Designing a minibinder against a Myxococcota DOT1 domain-containing protein

The target is a DOT1 domain-containing protein from Myxococcota, or possibly one domain of it: MQASDVFVDVGSGVGRAAALVHLLTGASAIGIEIQPALVHASRDLATRLNALRFSPVQGDAAVLTGSITMGSVFFLYCPFSGERLEKVLDGLESIARTRPIRVCCVDLPLPPRPWLTCAEPPSGNLTVYRSTLLDTGC

The starting design is a 70-residue minibinder: NKEVKRELRRDVQIVIQMLAVFAGVPVEEEEIDEDASDEEDVAFFSRGLSRLGLEVYRRLSRAYKEMLQQ

Here is the predicted structure of the unmutated complex.
Amino acid sequence: MQASDVFVDVGSGVGRAAALVHLLTGASAIGIEIQPALVHASRDLATRLNALRFSPVQGDAAVLTGSITMGSVFFLYCPFSGERLEKVLDGLESIARTRPIRVCCVDLPLPPRPWLTCAEPPSGNLTVYRSTLLDTGC
Amino acid sequence: NKEVKRELRRDVQIVIQMLAVFAGVPVEEEEIDEDASDEEDVAFFSRGLSRLGLEVYRRLSRAYKEMLQQ
């Protein structure tokens, strides 16, 4: 992961993972979280850490994820399942049609999508996927 | 409380694993001791982190604990 990446924590809670990635790599970080109290806590954490490029955003990830078109790495360490997960993946597909992305999943086997390729065998609880260009021939 | 500390340790280990995969570095799969002391955390993360990474962990842990004490 490079400092030019934009890390998107989908369901970021109080922002610990996003803050850590930002501090370790210099990458810009965006946390999507629906609960106002958790968003407030994550903004407080960002302030205490002086994490100027970590931006908590309040919203429903099922609605907002596809709008984060500058995102390059999406992190799914969340309890999403069923329809909400499918909506998140639909949003990610729309981004993947315009640019390569990576999707990092913790204990979350994704349903098959033609635009997702598992990059390497899972490493412990973590599976990293990368997008493929849907309209390119081989 | 202890649950807060466990969550932080888990988050840190997962982020380290992710960054190692991106760098193409082998990741040791170790069982997380969710009840470990602060000294055990330092020893554990020192084996898996650079000095900068350990410093970042300490900053995050301190800031998060202070935030929760309000």
């Amino acid at each position: 992961m490079q400092a030019s990446d934009v890390f998107v924590d989908v369901g970021s809670g109080v922002g610990r993972a996003a803050a850590l990635v930002h501090l370790l790599t210099g990458a810009s970080a965006i946390g999507i979280e629906i609960q106002p109290a958790l968003v407030h806590a994550s903004r407080d954490l960002a302030t205490r850490l002086n994490a100027l490029r970590f931006s908590p955003v309040q919203g429903d990830a099922a609605v907002l994820t596809g709008s984060i078109t500058m995102g390059s790495v999406f992190f799914l360490y969340c309890p999403f399942s069923g329809e909400r997960l499918e909506k998140v993946l639909d949003g990610l597909e729309s981004i993947a049609r315009t640019r390569p992305i990576r999707v990092c999943c913790v204990d979350l086997p994704l349903p098959p999508r033609p635009w997702l390729t598992c990059a390497e065998p899972p490493s412990g609880n973590l599976t990293v996927y990368r997008s493929t260009l849907l309209d390119t021939g081989c | 409380n202890k649950e807060v500390k466990r969550e932080l340790r888990r988050d840190v280990q997962i982020v380290i694993q992710m960054l190692a995969v991106f760098a193409g570095v082998p990741v040791e799969e170790e069982e997380i001791d969710e009840d470990a002391s602060d000294e055990e955390d330092v020893a554990f993360f020192s084996r898996g982190l650079s000095r900068l990474g350990l410093e970042v962990y300490r900053r995050l842990s301190r800031a998060y604990k202070e935030m929760l004490q309000q």

The site combines target helices, carrying Arg16, Leu20, Leu24 and Leu45, with strands carrying Phe75, Tyr77 and Cys104. The binder's first helix lies across both parts, while its third helix meets the helical part. All structures and binding effects here are computed, and none has been tested by experiment.

Trial 1. What do Q17H, in the first helix, and Q70N, at the binder's end, do?

Result: The pair is predicted to be harmless but no better, so the starting sequence remains the working design. Gln17 only grazes target Ser123 and Leu126, whereas histidine rests against both and hydrogen-bonds to Ser123. Position 70 stays peripheral. The added contacts bring no evident benefit.

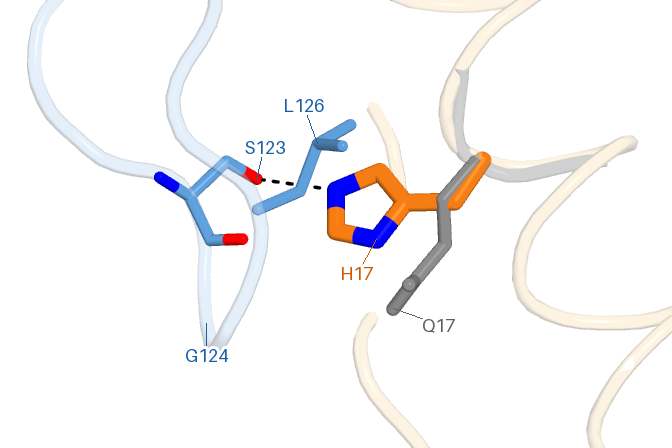
Q17H beside target Ser123, Gly124 and Leu126, with the old side chain gray, the new one orange and target residues blue. Dashes in these pictures mark polar contacts in a single prediction; the text counts only contacts that most of the models share.

Trial 2. What follows from V27A, in a loop, and A63M, in the third helix?

Result: The variant ranks lower and is dropped. Position 27 still only skims target Ser123. Met63 adds target Arg48 to alanine's contact with target Leu49, but binder Leu60 and Met67 both lose target Leu45, suggesting that the longer side chain crowds its neighbors.

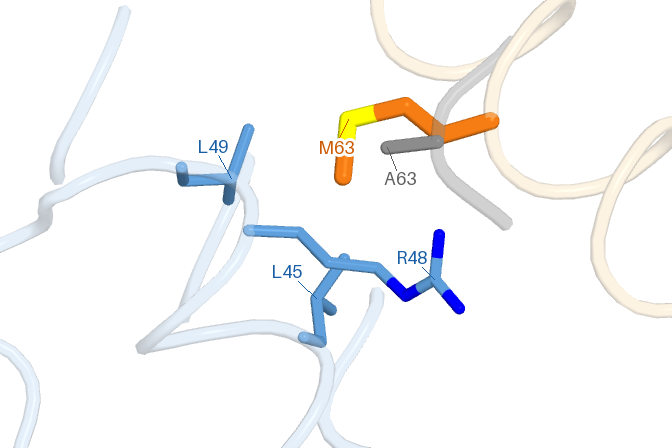
A63M with target Leu45, Arg48 and Leu49.

Trial 3. How does the third helix take L60M and E66D?

Result: The substitutions are predicted to be tolerated, without gain, and are not kept. Met60 retains leucine's contacts with target Leu20 and Leu45 and adds Ala19 and Leu49, so this hydrophobic patch seems to accept either side chain. Position 66 stays at the fringe of target Arg48.

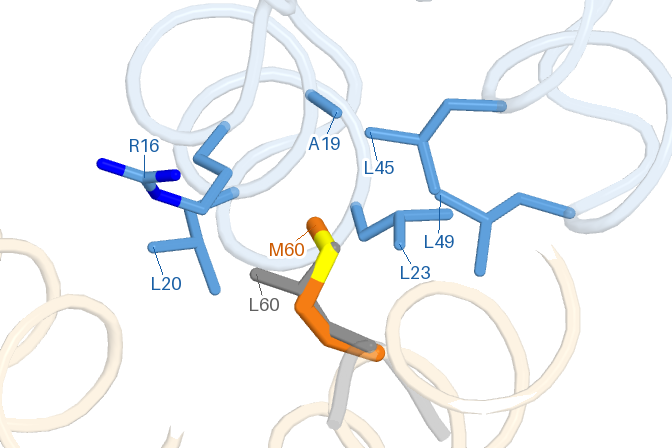
L60M among target Ala19, Leu20, Leu45 and Leu49.

Trial 4. What about R10K and V15A in the first helix?

Result: They are predicted to impair binding, and the variant cannot be placed reliably on the target. In the working design, Arg10 just brushes target Tyr77 and Asn125, while Val15 nestles against target Ala17, Leu20 and Val21. Losing that nonpolar packing is a plausible cause, though the substitutions are not tested separately.

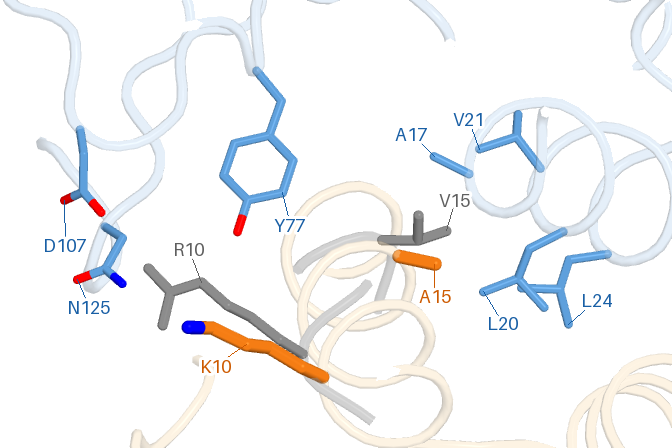
V15A and R10K with target Ala17, Leu20, Val21, Tyr77 and Asn125.

Trial 5. What happens with E7L and I14A, also in the first helix?

Result: The variant is expected to be a much stronger binder and becomes the working design. Leu7 gives up glutamate's salt bridge to target Arg16. Ile14 contacts target Phe75, Tyr77 and Val106, whereas Ala14 keeps only Phe75 in this model. Meanwhile, binder Arg10 settles against target Tyr77, and binder Leu49 against target Leu24. The small alanine may let the helix seat better on the strands, but neither substitution can be credited alone.

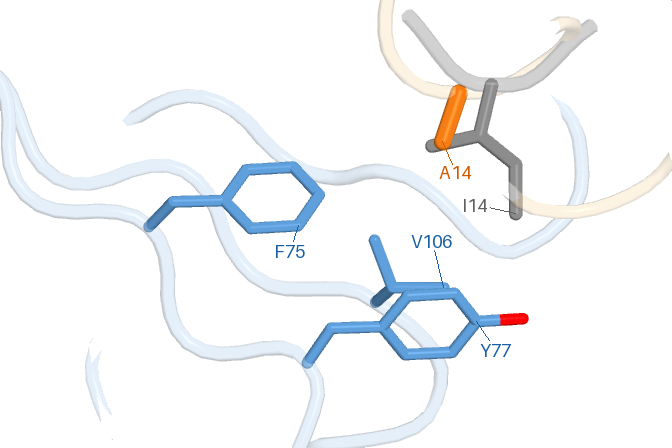
I14A facing target Phe75, Tyr77 and Val106.

Trial 6. How do Q17R, in the first helix, and M67L, in the third, fare?

Result: They are predicted to improve binding greatly, and both join the working design. Arg17 replaces glutamine's faint contacts with a hydrogen bond to target Asn125, a loop residue that its long polar side chain can reach. Leu67 keeps methionine's contacts with target Ala41 and Asp44 but sheds Leu45 and Arg48. Binder Val27 also comes to rest on target Ser123. Either substitution could account for the gain.

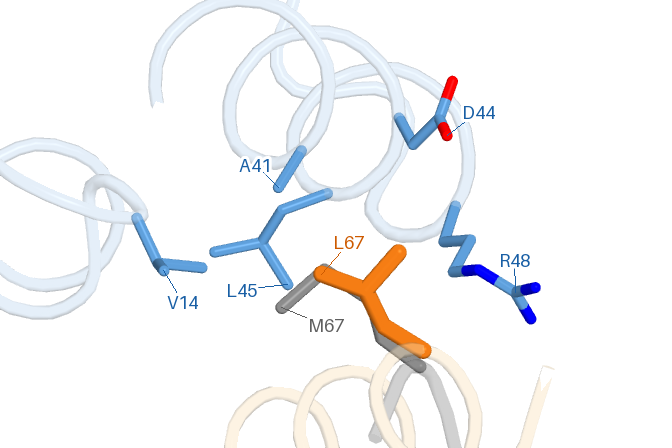
M67L with target Ala41, Asp44, Leu45 and Arg48.

Trial 7. What if Q13L, in the first helix, accompanies the reversal L67M?

Result: The variant ranks far lower. Neither residue at position 13 makes steady contact with the target. Met67 regains target Leu45 and Arg48, while binder Glu66 loses its salt bridge to that arginine. Leucine may leave more room for the charge pair, although an indirect effect of Q13L is also possible.

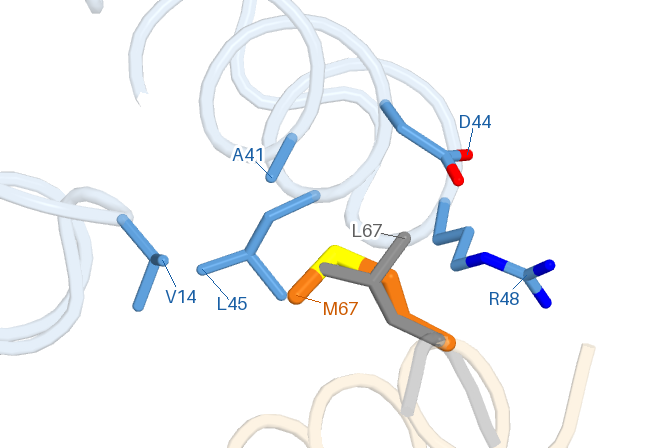
L67M with target Ala41, Asp44, Leu45 and Arg48.

Trial 8. What comes of V12A, in the first helix, with the loop substitution D33S?

Result: The pair is predicted to be very damaging. Val12 sits against target Leu20, which the shorter alanine scarcely reaches. Position 33 has no lasting target contact either way, so lost hydrophobic packing is the more visible explanation.

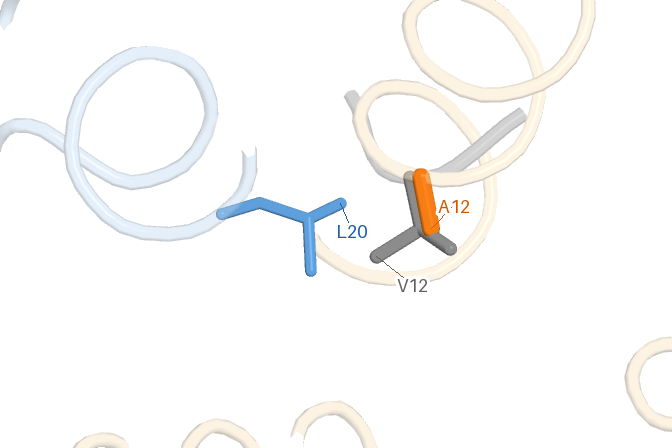
V12A beside target Leu20.

Trial 9. How does V12A combine with F22D in the same helix?

Result: This variant is expected to be a much weaker binder. Ala12 again falls short of target Leu20. Phe22 spans target Met1, Val73, Arg102, Cys104 and Val128; aspartate hydrogen-bonds to the Met1 backbone and forms a salt bridge with Arg102, but leaves the rest. Those polar bonds probably cannot replace a ring covering a largely nonpolar surface.

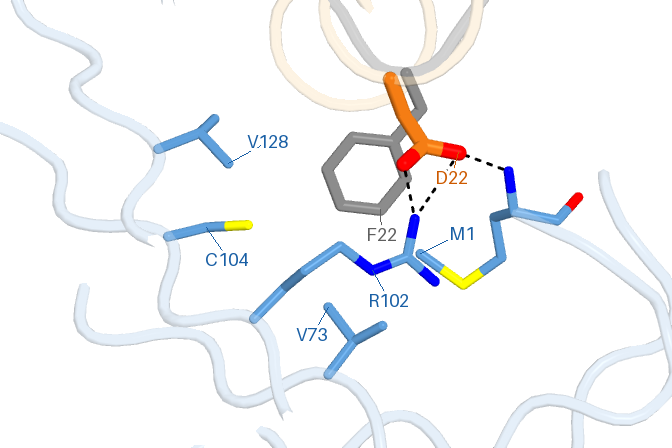
F22D among target Met1, Val73, Arg102, Cys104 and Val128.

Trial 10. And V12A with K5R, near the start of that helix?

Result: Binding is predicted to be greatly impaired. Lys5 and Arg5 share a charge, and neither engages the target steadily. The grip on target Leu20 loosens again, and binder Val27 leaves target Ser123. With so mild a partner, V12A is the likelier cause.

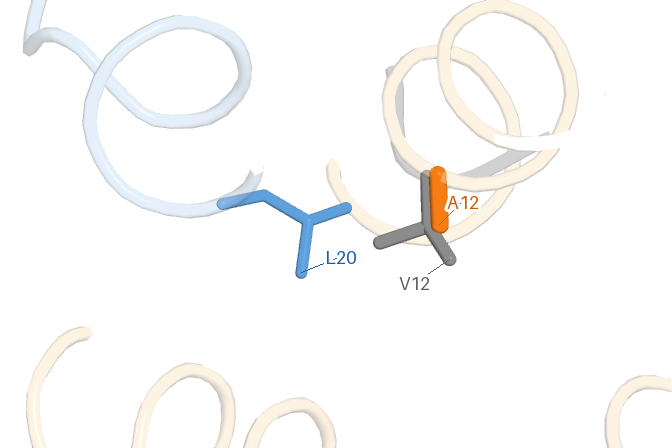
V12A and target Leu20.

Trial 11. What is the effect of V27L, in the loop, and V56I, in the third helix?

Result: The substitutions are predicted to be very harmful. Ile56 meets target Leu23 and Leu24 just as valine does, while Leu27 loses target Ser123. That small difference does not readily explain so large a drop.

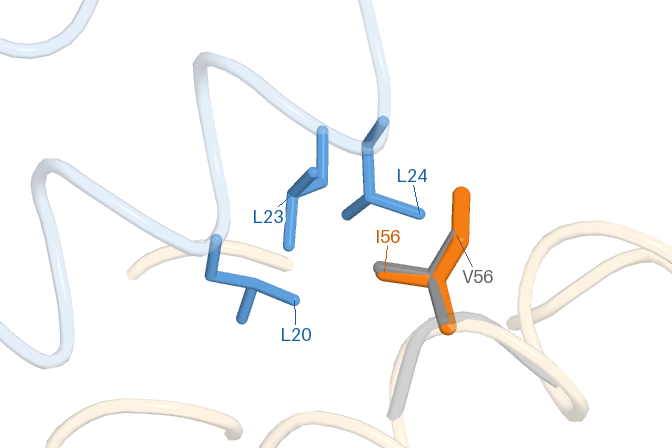
V56I with target Leu20, Leu23 and Leu24.

Trial 12. What does V12A do alongside G53E in the third helix?

Result: The design ranks far lower. Ala12 hardly reaches target Leu20. Glu53 leans on target Leu24, which glycine only grazes, and binder Leu49 loses its contact there. A charge beside this nonpolar residue may add to the cost, but every variant carrying V12A fares poorly.

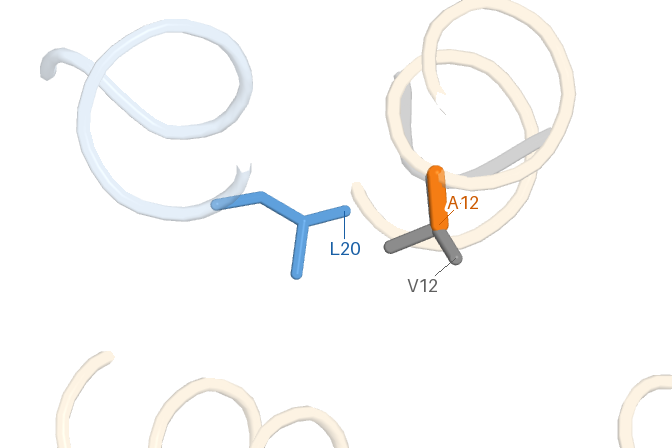
V12A next to target Leu20.

Trial 13. How does the third helix respond to V56M and R59I?

Result: The pair is predicted to impair binding severely. Met56 keeps target Leu24 but loses Leu23. Ile59 picks up that Leu23, yet its side chain cannot make arginine's hydrogen bond to the backbone of target Leu49. Binder Leu19 and Leu60 also lose target Leu24 and Leu20, respectively, suggesting a shift that loosens the central packing.

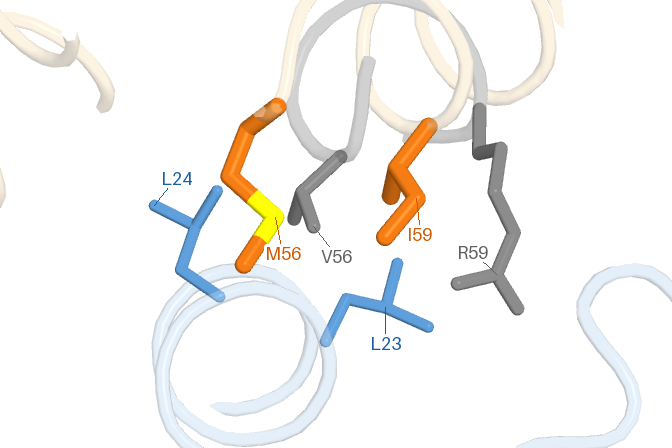
V56M and R59I near target Leu23 and Leu24, with the old binder laid onto the new pose.

Trial 14. What happens with V27Y and R59L?

Result: A far weaker binder is expected. Tyr27 lacks valine's contact with target Ser123, and Leu59 forfeits the hydrogen bond to target Leu49. Binder Arg17 also switches its hydrogen bond from target Asn125 to Ser123. Changes at either edge of the site could be responsible.

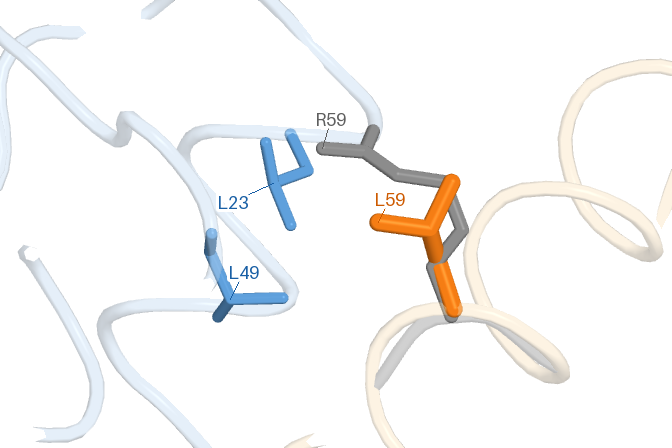
R59L with target Leu23 and Leu49.

Trial 15. What do L7M and V27T bring?

Result: They are predicted to be highly damaging. Met7 lies against target Arg16, which leucine only brushes, and Thr27 exchanges valine's packing for a hydrogen bond to target Ser123. These contacts look reasonable and do not explain the outcome.

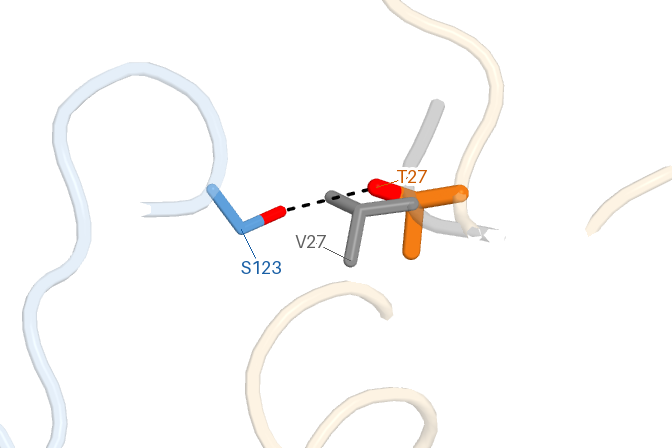
V27T beside target Ser123.

Trial 16. How do L19N and F22Y affect the first helix?

Result: The variant ranks far lower, with no dependable bound arrangement. In the working design, Leu19 contacts target Met1, Leu24 and Thr25, and Phe22 covers the adjoining patch. Both substitutions add polar groups, which are probably costly to bury there.

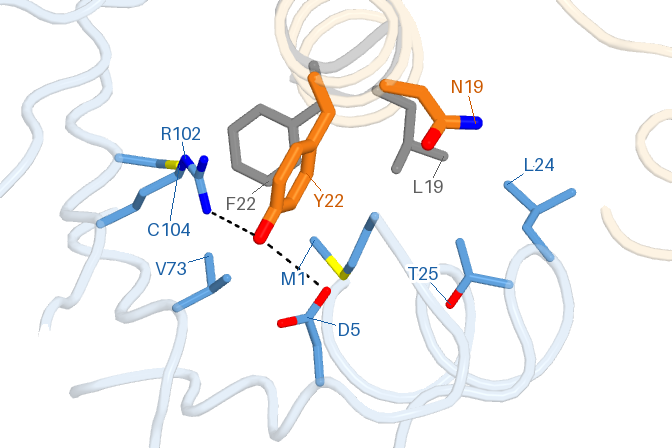
F22Y and L19N with target Met1, Leu24, Thr25, Val73, Arg102 and Cys104.

Trial 17. What about Y64E and E66D in the third helix?

Result: The pair is predicted to be very harmful, and the binder's placement becomes uncertain. Tyr64 lies against target Val14 and Arg16 and hydrogen-bonds to the latter, while Glu66 pairs with target Arg48. Since E66D appears tolerated in trial 3, losing the ring is the likelier cause, though that trial uses an earlier design.

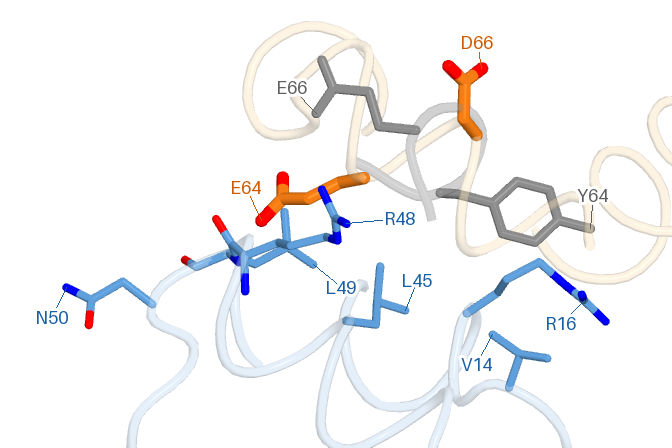
Y64E and E66D near target Val14, Arg16 and Arg48, with the variant laid onto the earlier design's pose.

Trial 18. What follows from L7F and V27F?

Result: Binding is predicted to be sharply impaired. Phe7, like leucine, only skims target Arg16, and Phe27 loses target Ser123. Binder Arg10 leaves target Tyr77, and binder Arg17 moves from target Asn125 to Ser123. The rings seem to disturb their neighbors without finding a surface of their own.

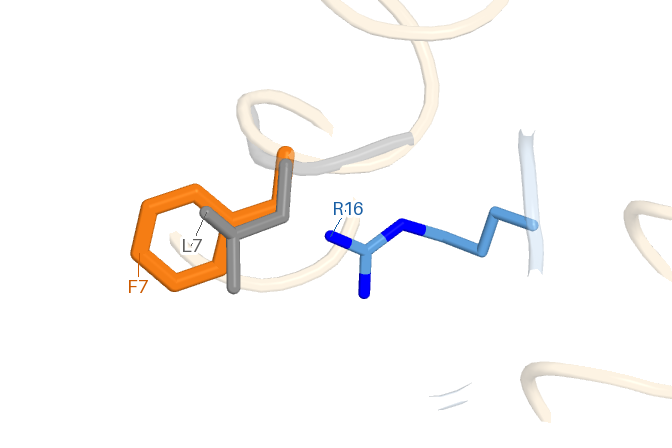
L7F beside target Arg16.

Trial 19. How do F22S and L60W fare together?

Result: The variant is expected to be a much weaker binder. Ser22 hydrogen-bonds to target Arg102 but gives up phenylalanine's broad packing. Trp60 keeps target Leu20, loses Leu45 and reaches Ala19 and Arg16, bonding to the latter's backbone. An uncovered patch at one position, excess bulk at the other, or both may be to blame.

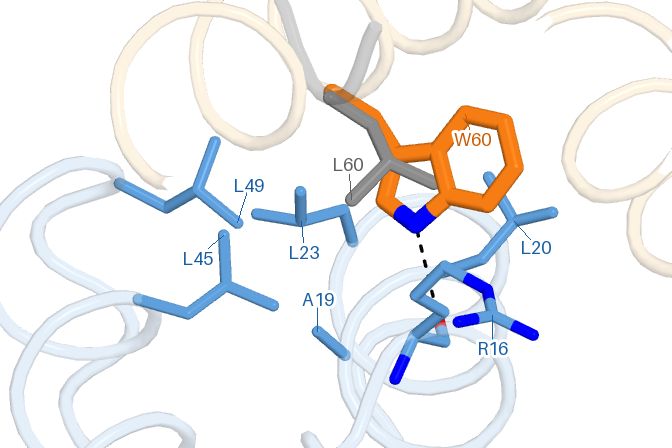
L60W among target Arg16, Ala19, Leu20 and Leu45.

The best design overall comes from trial 6. It carries E7L, I14A, Q17R and M67L, ranks far higher than the start and has a confidently predicted interface: NKEVKRLLRRDVQAVIRMLAVFAGVPVEEEEIDEDASDEEDVAFFSRGLSRLGLEVYRRLSRAYKELLQQ

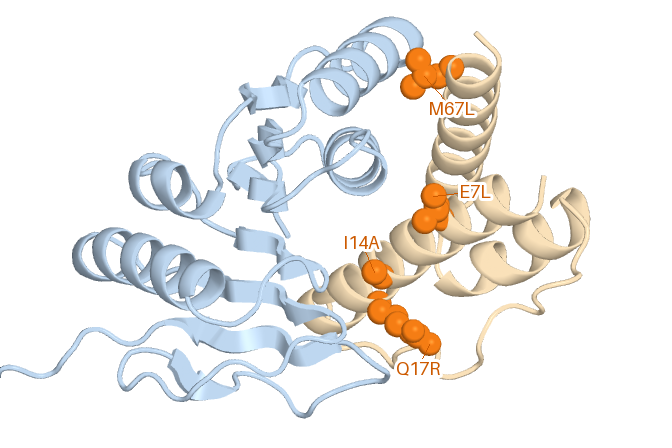
The final complex, with the target pale blue, the binder pale orange and side chains that differ from the start as orange spheres.

What does this target want from a binder? The predictions favor a nonpolar face on the first helix: Val12 and Val15 against target Leu20, with Met18, Leu19 and Phe22 around target Met1 and the neighboring surface. On the third helix, they favor Val56 and either leucine or methionine at position 60 against the target's leucines, and Tyr64 against target Arg16. Polar contacts frame this core, with binder Asp11, Arg17, Arg59 and Glu66 meeting target Arg16, Asn125, the Leu49 backbone and Arg48, respectively.

The predicted gains come in pairs: binder Leu7 with a small Ala14, and a long Arg17 with Leu67. With the caution that every substitution has a partner, the predictions disfavor shrinking binder Val12 or Val15, adding polarity at positions 19 and 22, and replacing Val27, Arg59 or Tyr64. Extra bulk or an extra contact does not by itself signal a better design.